The target was a STAS domain-containing protein from Desulfosarcina, with the sequence: MAVNFKIYRLRSQSKNSVRLALDGDFDGTSAHELINALAACEQGVDQVVIDTSGLKAIHPFGQAVLQRNLSDLRLRCPKLVFFGDHGRRLSRPWLQ

The starting binder was a 92-residue minibinder, with the sequence: MLSLEEYLKKIKKLIKEFKKDPKAFKKVVESLIKIVKKVYKMSRKPEFSEGADFLEAFLKRNGDKPKGEREIKMFLLVLEAMEDFVEELIKQ

This is the structural model for those sequences.
Amino acid sequence: MAVNFKIYRLRSQSKNSVRLALDGDFDGTSAHELINALAACEQGVDQVVIDTSGLKAIHPFGQAVLQRNLSDLRLRCPKLVFFGDHGRRLSRPWLQ
Amino acid sequence: MLSLEEYLKKIKKLIKEFKKDPKAFKKVVESLIKIVKKVYKMSRKPEFSEGADFLEAFLKRNGDKPKGEREIKMFLLVLEAMEDFVEELIKQ
């Protein structure tokens, strides 16, 4: 169970984009919550930005769950972008 | 106690079983929990303990069958993640 994990949803009007700011510890529950939040995103949005700058730790189980779901998430989200220090780690395809 | 390779075979069978018949959800989740706990005892890797805790909570929230298609997909992702973790453990 993710202690202190929260997703903050921010809408950008100038780019027709949604920013999901991740805060706290990223574990399996965090990955589940993020996947559900992405599934609930408005289909009229051009871009979704996953802001990882507020993450304090990434747990191996949560990382793997998210990474394995990336290809499916990218099919549903027209543009999925990771931002912040942890972004490269979470956005890496599982095949690596 | 089985070998890591034998546990890997069991996980692969669970993935095939669940893909064929998602109604077997409770049986497959319970079997996976048992396997993951035993692999944790062999390896002490935190991803297996974390996975077992997640699966127990997941089963309690869903009960005998998944609440919807999102939960089916989530469980399949977890099954495949456990497969990958055991494969990595065998390589070490």
């Amino acid at each position: 169970m993710a202690v202190n994990f929260k997703i903050y949803r921010l809408r950008s009007q100038s780019k027709n984009s949604v920013r999901l700011a991740l805060d706290g510890d990223f574990d399996g529950t965090s990955a589940h919550e993020l996947i559900n939040a992405l599934a609930a995103c408005e289909q009229g949005v051009d871009q979704v930005v996953i802001d990882t700058s507020g993450l304090k730790a990434i747990h191996p189980f949560g990382q793997a769950v998210l990474q394995r779901n990336l290809s499916d998430l990218r099919l549903r989200c027209p543009k999925l972008v990771f931002f912040g220090d942890h972004g490269r780690r979470l956005s890496r395809p599982w095949l690596q | 106690m089985l070998s890591l390779e034998e546990y890997l075979k069991k996980i692969k069978k669970l993935i095939k079983e669940f893909k064929k018949d998602p109604k077997a959800f409770k049986k497959v989740v319970e079997s996976l929990i048992k396997i993951v706990k035993k692999v944790y005892k062999m390896s002490r890797k935190p991803e297996f303990s974390e996975g077992a805790d997640f699966l127990e909570a997941f089963l309690k929230r869903n009960g005998d069958k998944p609440k919807g298609e999102r939960e089916i997909k989530m469980f399949l992702l977890v099954l495949e993640a456990m497969e990958d973790f055991v494969e990595e453990l065998i390589k070490q």

The site comprised helical target residues Gly28, Thr29, His32, Ile35, Asn36, Pro60, Phe61, Ala64, Val65, Arg68 and Asn69, together with loop residues Met1, His59, Trp94 and Leu95. The binder faced it with helices 3 and 4.

All structures, and all effects of substitutions on binding, were computed rather than measured. Each design was made from the running best and compared with it, and substitutions were carried forward only when the design ranked better.

## Design 1: R70S

Binder Arg70, on helix 4, lay against target Ala39. With serine there, the design ranked far better and became the running best. Ser70 hydrogen-bonded to target His32 and Asn36, suggesting that a short hydroxyl side chain suits this polar patch better than a long, charged one.

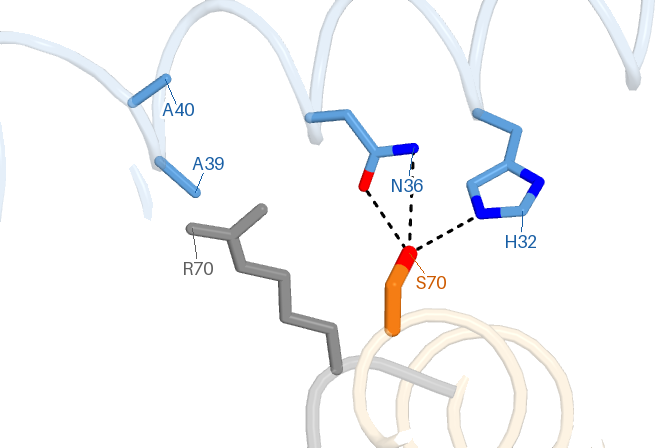
R70S near target His32, Asn36, Ala39 and Ala40, with the old side chain gray, the new one orange and target residues blue. The close-ups each come from a single predicted structure, whose polar contacts are dashed; the text follows the consensus of the predictions, so the two can differ.

## Design 2: A81V

Binder Ala81, on helix 4, only grazed target Arg68. A81V was predicted to improve binding and joined R70S in the running best. Val81 nestled against target Phe61, Ala64, Val65 and Arg68, probably filling a largely nonpolar hollow that alanine had left open.

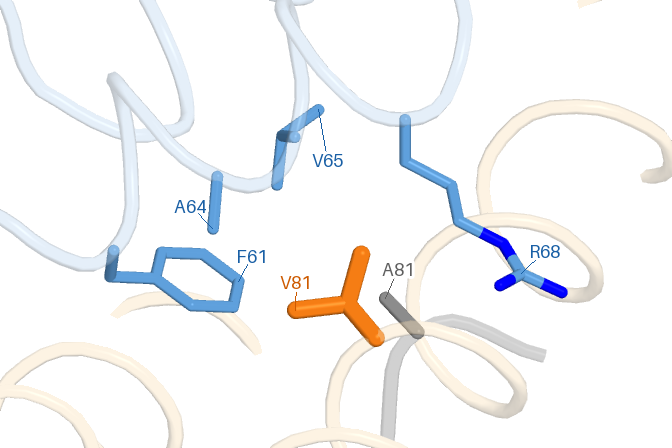
A81V with target Phe61, Ala64, Val65 and Arg68.

## Design 3: G51F and D84E

Binder Gly51, on helix 3, just reached target Phe61. Binder Asp84, on helix 4, formed a salt bridge with target Arg68 and both packed against and hydrogen-bonded to target Trp94. The double substitution ranked far worse. No reliable complex was obtained, so crowding by the new phenylalanine was only one possible cause.

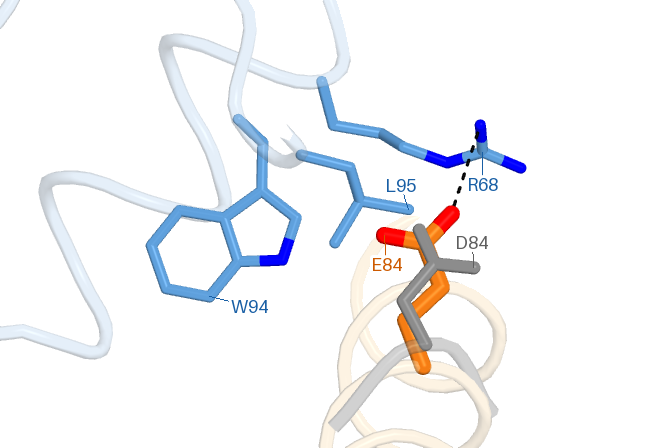
D84E with target Arg68, Trp94 and Leu95.

## Design 4: M82V

Binder Met82, on helix 4, rested on target Phe61. M82V was predicted to be harmless, but offered no gain and was not kept. Val82 scarcely reached the ring, implying that the longer side chain's contact was dispensable.

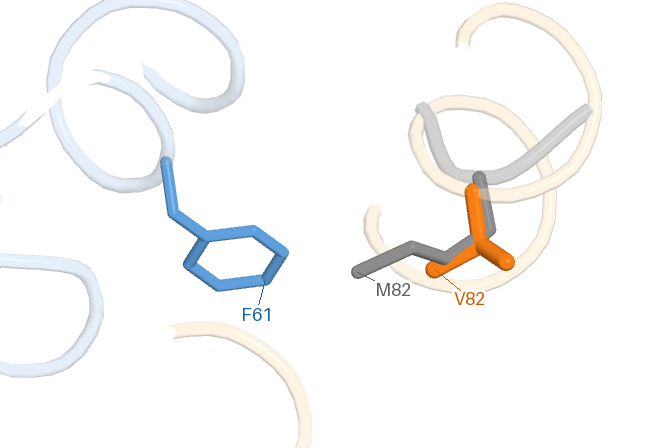
M82V beside target Phe61.

## Design 5: V81D

Binder Val81 sat among target Phe61, Ala64, Val65 and Arg68. Aspartate in its place was predicted to impair binding. The binder shifted, Asp81 hydrogen-bonded to target Asn69, and binder Ser70 lost its hydrogen bonds. The cost of burying a carboxylate in a nonpolar hollow may have driven the movement.

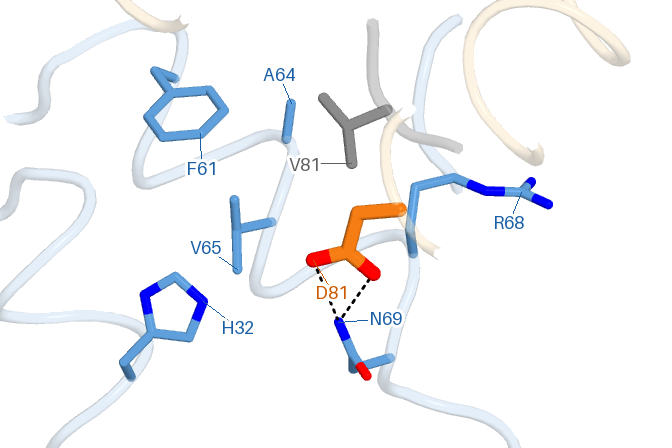
V81D with target His32, Phe61, Ala64, Val65, Arg68 and Asn69.

## Design 6: F54L

Binder Phe54, on helix 3, covered target Gly28, Thr29 and Phe61. F54L brought a large predicted loss, and the binder could not be placed with confidence. Although hydrophobic, leucine may lack the broad, flat surface needed to span these residues.

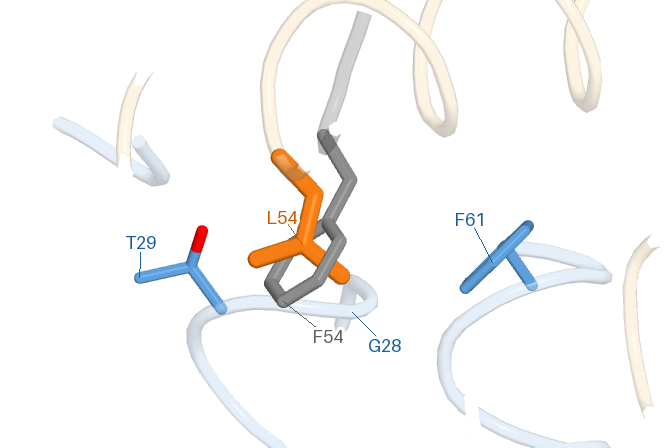
F54L with target Gly28, Thr29 and Phe61.

## Design 7: E47L and E50V

On helix 3, binder Glu47 brushed target Pro60 and Phe61, while binder Glu50 lay against target His59 and Phe61 and hydrogen-bonded to the latter's backbone. The pair ranked far worse and gave no dependable binding geometry. A valine side chain cannot make that hydrogen bond, a plausible cause, although neither substitution was tested alone.

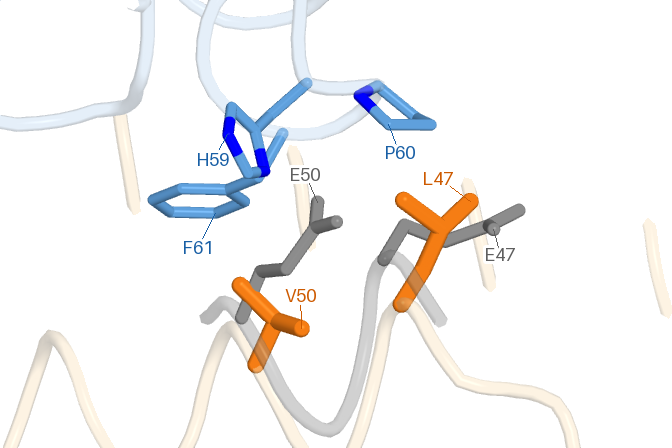
E47L and E50V with target His59, Pro60 and Phe61.

## Design 8: E47R

Binder Glu47 made only glancing contact with target Pro60 and Phe61. Reversing its charge left the ranking about the same, and glutamate was retained. Arg47 was similarly peripheral, which probably explains the tolerance. Binder Asp84 and Phe85 lost their contacts with target Trp94 at no evident cost.

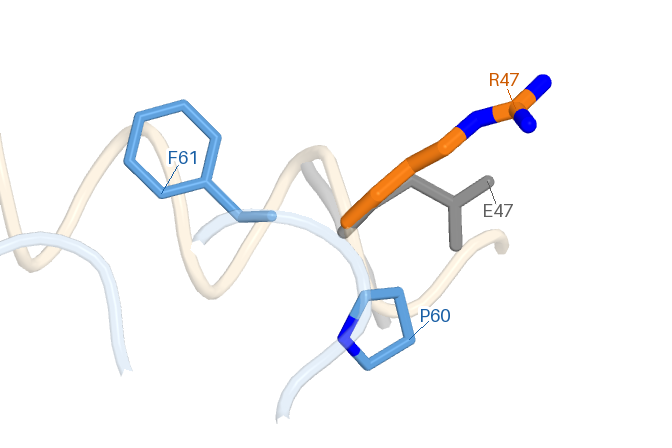
E47R near target Pro60 and Phe61.

## Design 9: L77D

Binder Leu77, on helix 4, packed against target Val65, Arg68 and Asn69. L77D was predicted to be very harmful. Asp77 hydrogen-bonded to target Asn69, but the packing disappeared, as did the hydrogen bonds of binder Ser70. The polar contact apparently could not replace leucine's nonpolar fit.

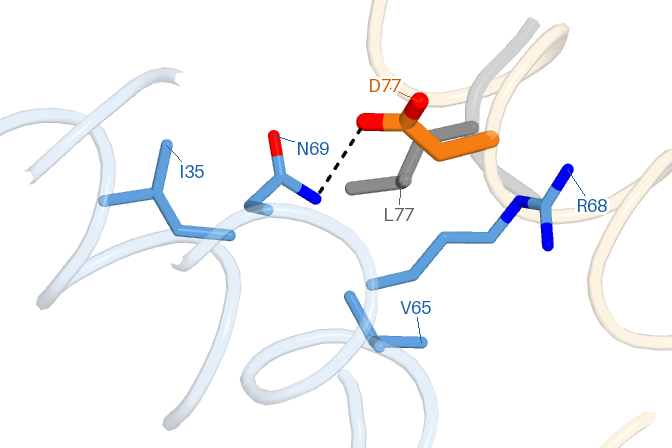
L77D with target Ile35, Val65, Arg68 and Asn69.

## Design 10: F54G

This substitution removed the binder ring that spanned target Gly28, Thr29 and Phe61. The design ranked far worse, with no trustworthy model of the complex. Lost packing was the likely reason, and glycine may also have destabilized helix 3.

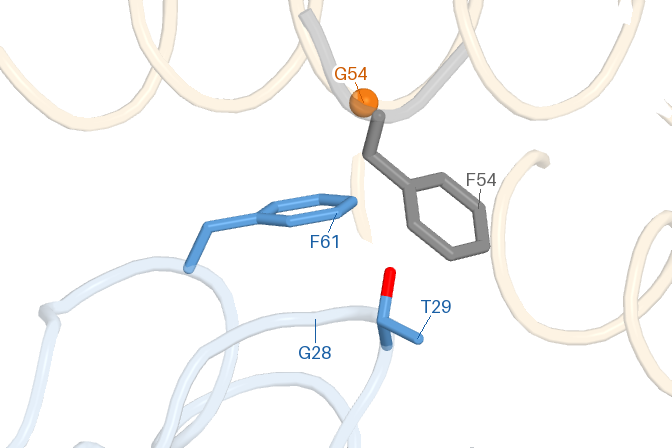
F54G with target Gly28, Thr29 and Phe61.

## Design 11: E50W and V81I

Binder Glu50 engaged target His59 and Phe61, and binder Val81 contacted target Phe61, Ala64, Val65 and Arg68. Enlarging both was predicted to impair binding severely. The binder's placement was uncertain; crowding at either position, or loss of the glutamate's hydrogen bond, could have been responsible.

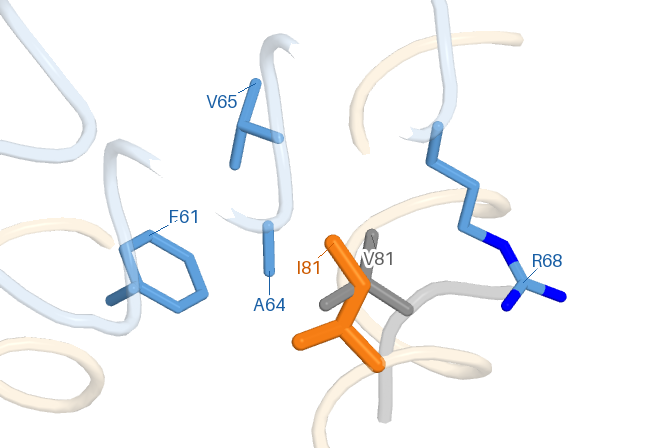
V81I with target Phe61, Ala64, Val65 and Arg68.

## Design 12: L77F

Phenylalanine replaced binder Leu77, which lay across target Val65, Arg68 and Asn69. A large predicted loss followed. Of those partners, Phe77 kept only Asn69. Together with L77D, this suggested that the position depends on leucine's shape as well as its hydrophobicity.

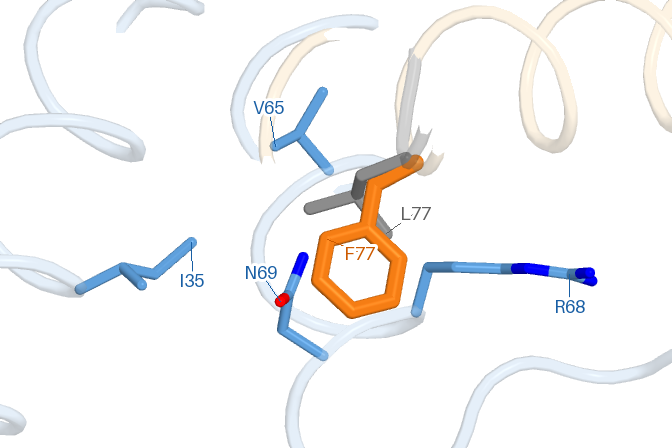
L77F with target Ile35, Val65, Arg68 and Asn69.

## Design 13: E50H and V81K

Binder Glu50 hydrogen-bonded to the backbone of target Phe61, and binder Val81 filled the hollow beside that residue's ring. The combination ranked far worse and yielded no credible arrangement of the chains. Lysine may have been as hard to bury as aspartate at position 81, but its effect could not be separated from that of E50H.

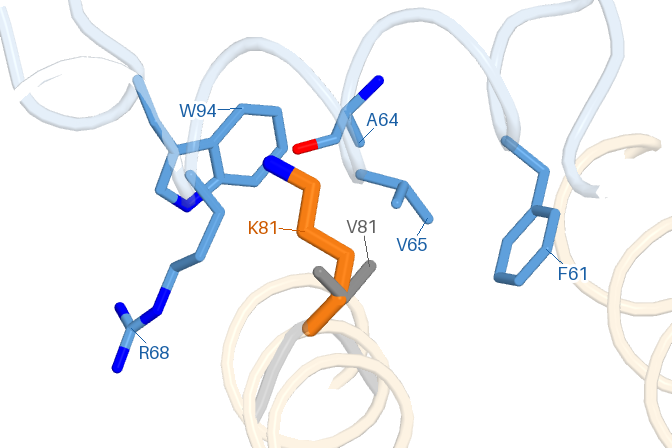
V81K laid onto the earlier design's pose, with target Phe61, Ala64, Val65, Arg68 and Trp94.

## Design 14: G51I

Binder Gly51 had only marginal contact with target Phe61. G51I was predicted to be strongly harmful. Ile51 packed against that residue, but binder Met82 lost its contact there, and binder Ser70 lost its hydrogen bond to target His32. Bulk at position 51 may prevent the binder from seating closely, which would also fit the design containing G51F.

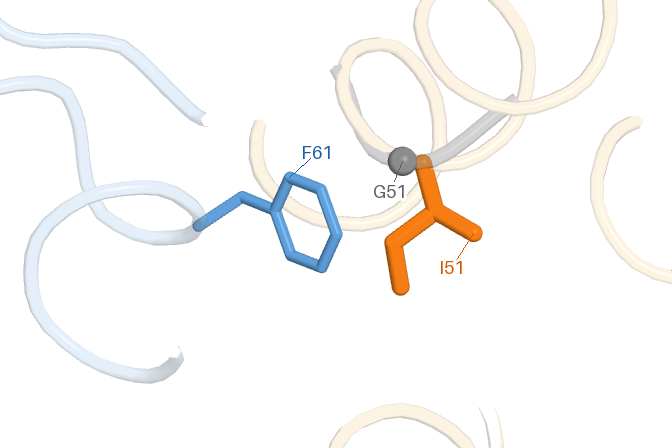
G51I beside target Phe61.

## Design 15: E50F and D84Y

Binder Glu50 contacted target His59 and Phe61, while binder Asp84 linked target Arg68 and Trp94. With aromatic residues at both positions, the design ranked worse. Phe50 touched only target His59 and Tyr84 only target Trp94. The missing hydrogen bonds and salt bridge probably contributed, though the share of each substitution was unresolved.

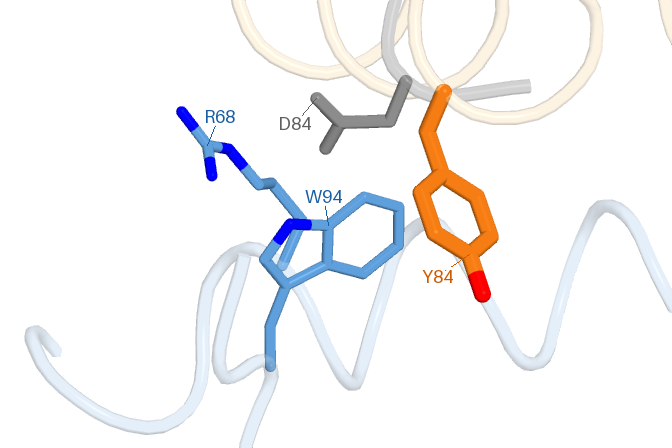
D84Y with target Arg68 and Trp94.

## Design 16: E80R and F85L

On helix 4, binder Glu80 formed a salt bridge with target Arg68, and binder Phe85 leaned on target Ala64 and Trp94. The pair gave a predicted gain and entered the running best. Arg80 placed a like charge near target Arg68, and Leu85 retained only target Trp94, so the local contacts did not explain the result. Binder Pro46 and Glu47 now packed against target Pro60, hinting at a favorable reseating, but neither substitution could be credited alone.

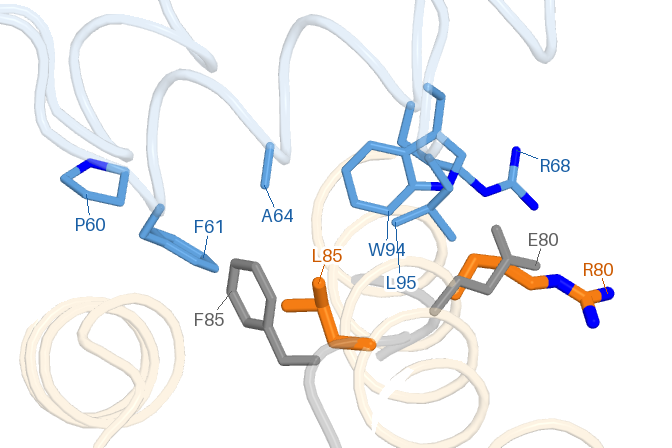
E80R and F85L with target Pro60, Phe61, Ala64, Arg68, Trp94 and Leu95.

## Design 17: F54R

Binder Phe54 still lay over target Gly28, Thr29 and Phe61. Arginine there ranked far worse, leaving the binding mode undefined. A flexible, charged side chain was presumably a poor substitute for the ring, in keeping with the leucine and glycine variants.

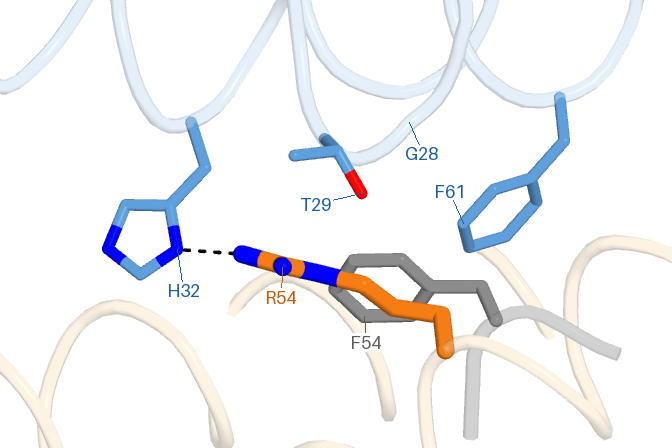
F54R with target Gly28, Thr29, His32 and Phe61.

## Design 18: R61K

Binder Arg61, on helix 3, lightly touched target Met1 and Thr29. R61K was predicted to be neutral and was not carried forward. Lys61 made no persistent contact with the target, suggesting that this position contributed little.

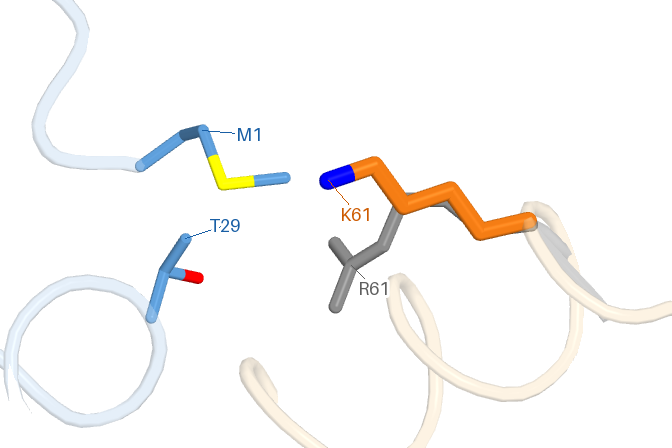
R61K near target Met1 and Thr29.

## Overall best and preferences of the target

Design 16 was the overall best. It carried R70S, E80R, A81V and F85L, ranked far better than the start and had a confidently predicted interface.

Its sequence was: MLSLEEYLKKIKKLIKEFKKDPKAFKKVVESLIKIVKKVYKMSRKPEFSEGADFLEAFLKRNGDKPKGESEIKMFLLVLRVMEDLVEELIKQ

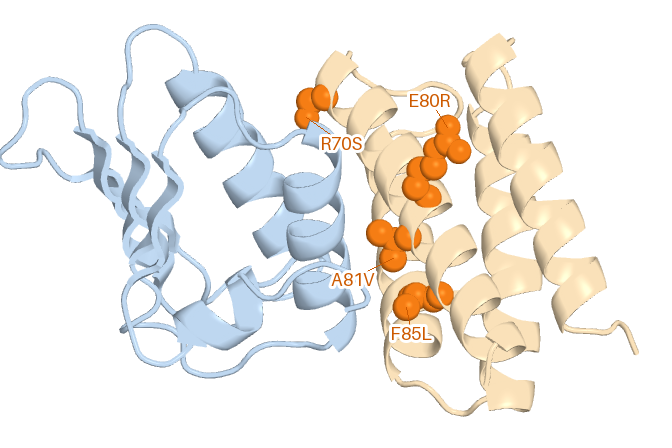
The final complex, with the target pale blue, the binder pale orange and side chains that differ from the start as orange spheres.

The predictions favored a close nonpolar fit around target Phe61 and Val65, flanked by hydrogen bonds. On the binder, this meant phenylalanine at 54, leucine at 77, valine at 81 and glycine at 51, with a small, polar serine at 70 to engage target His32 and Asn36. Acidic residues at binder positions 50 and 84 appeared worth keeping, for the backbone of target Phe61 and for target Arg68 respectively, although they were only ever changed alongside other residues. Binder Arg80 and Leu85 were favored as a pair, while positions 47, 61 and 82 each tolerated the one alternative tried.

The predictions argued against bulk at binder position 51, removal of the ring at 54, charge at 81, and either a carboxylate or an aromatic ring at 77. Hydrophobicity alone did not appear sufficient, since F54L, L77F and G51I all introduced nonpolar side chains and all brought large predicted losses.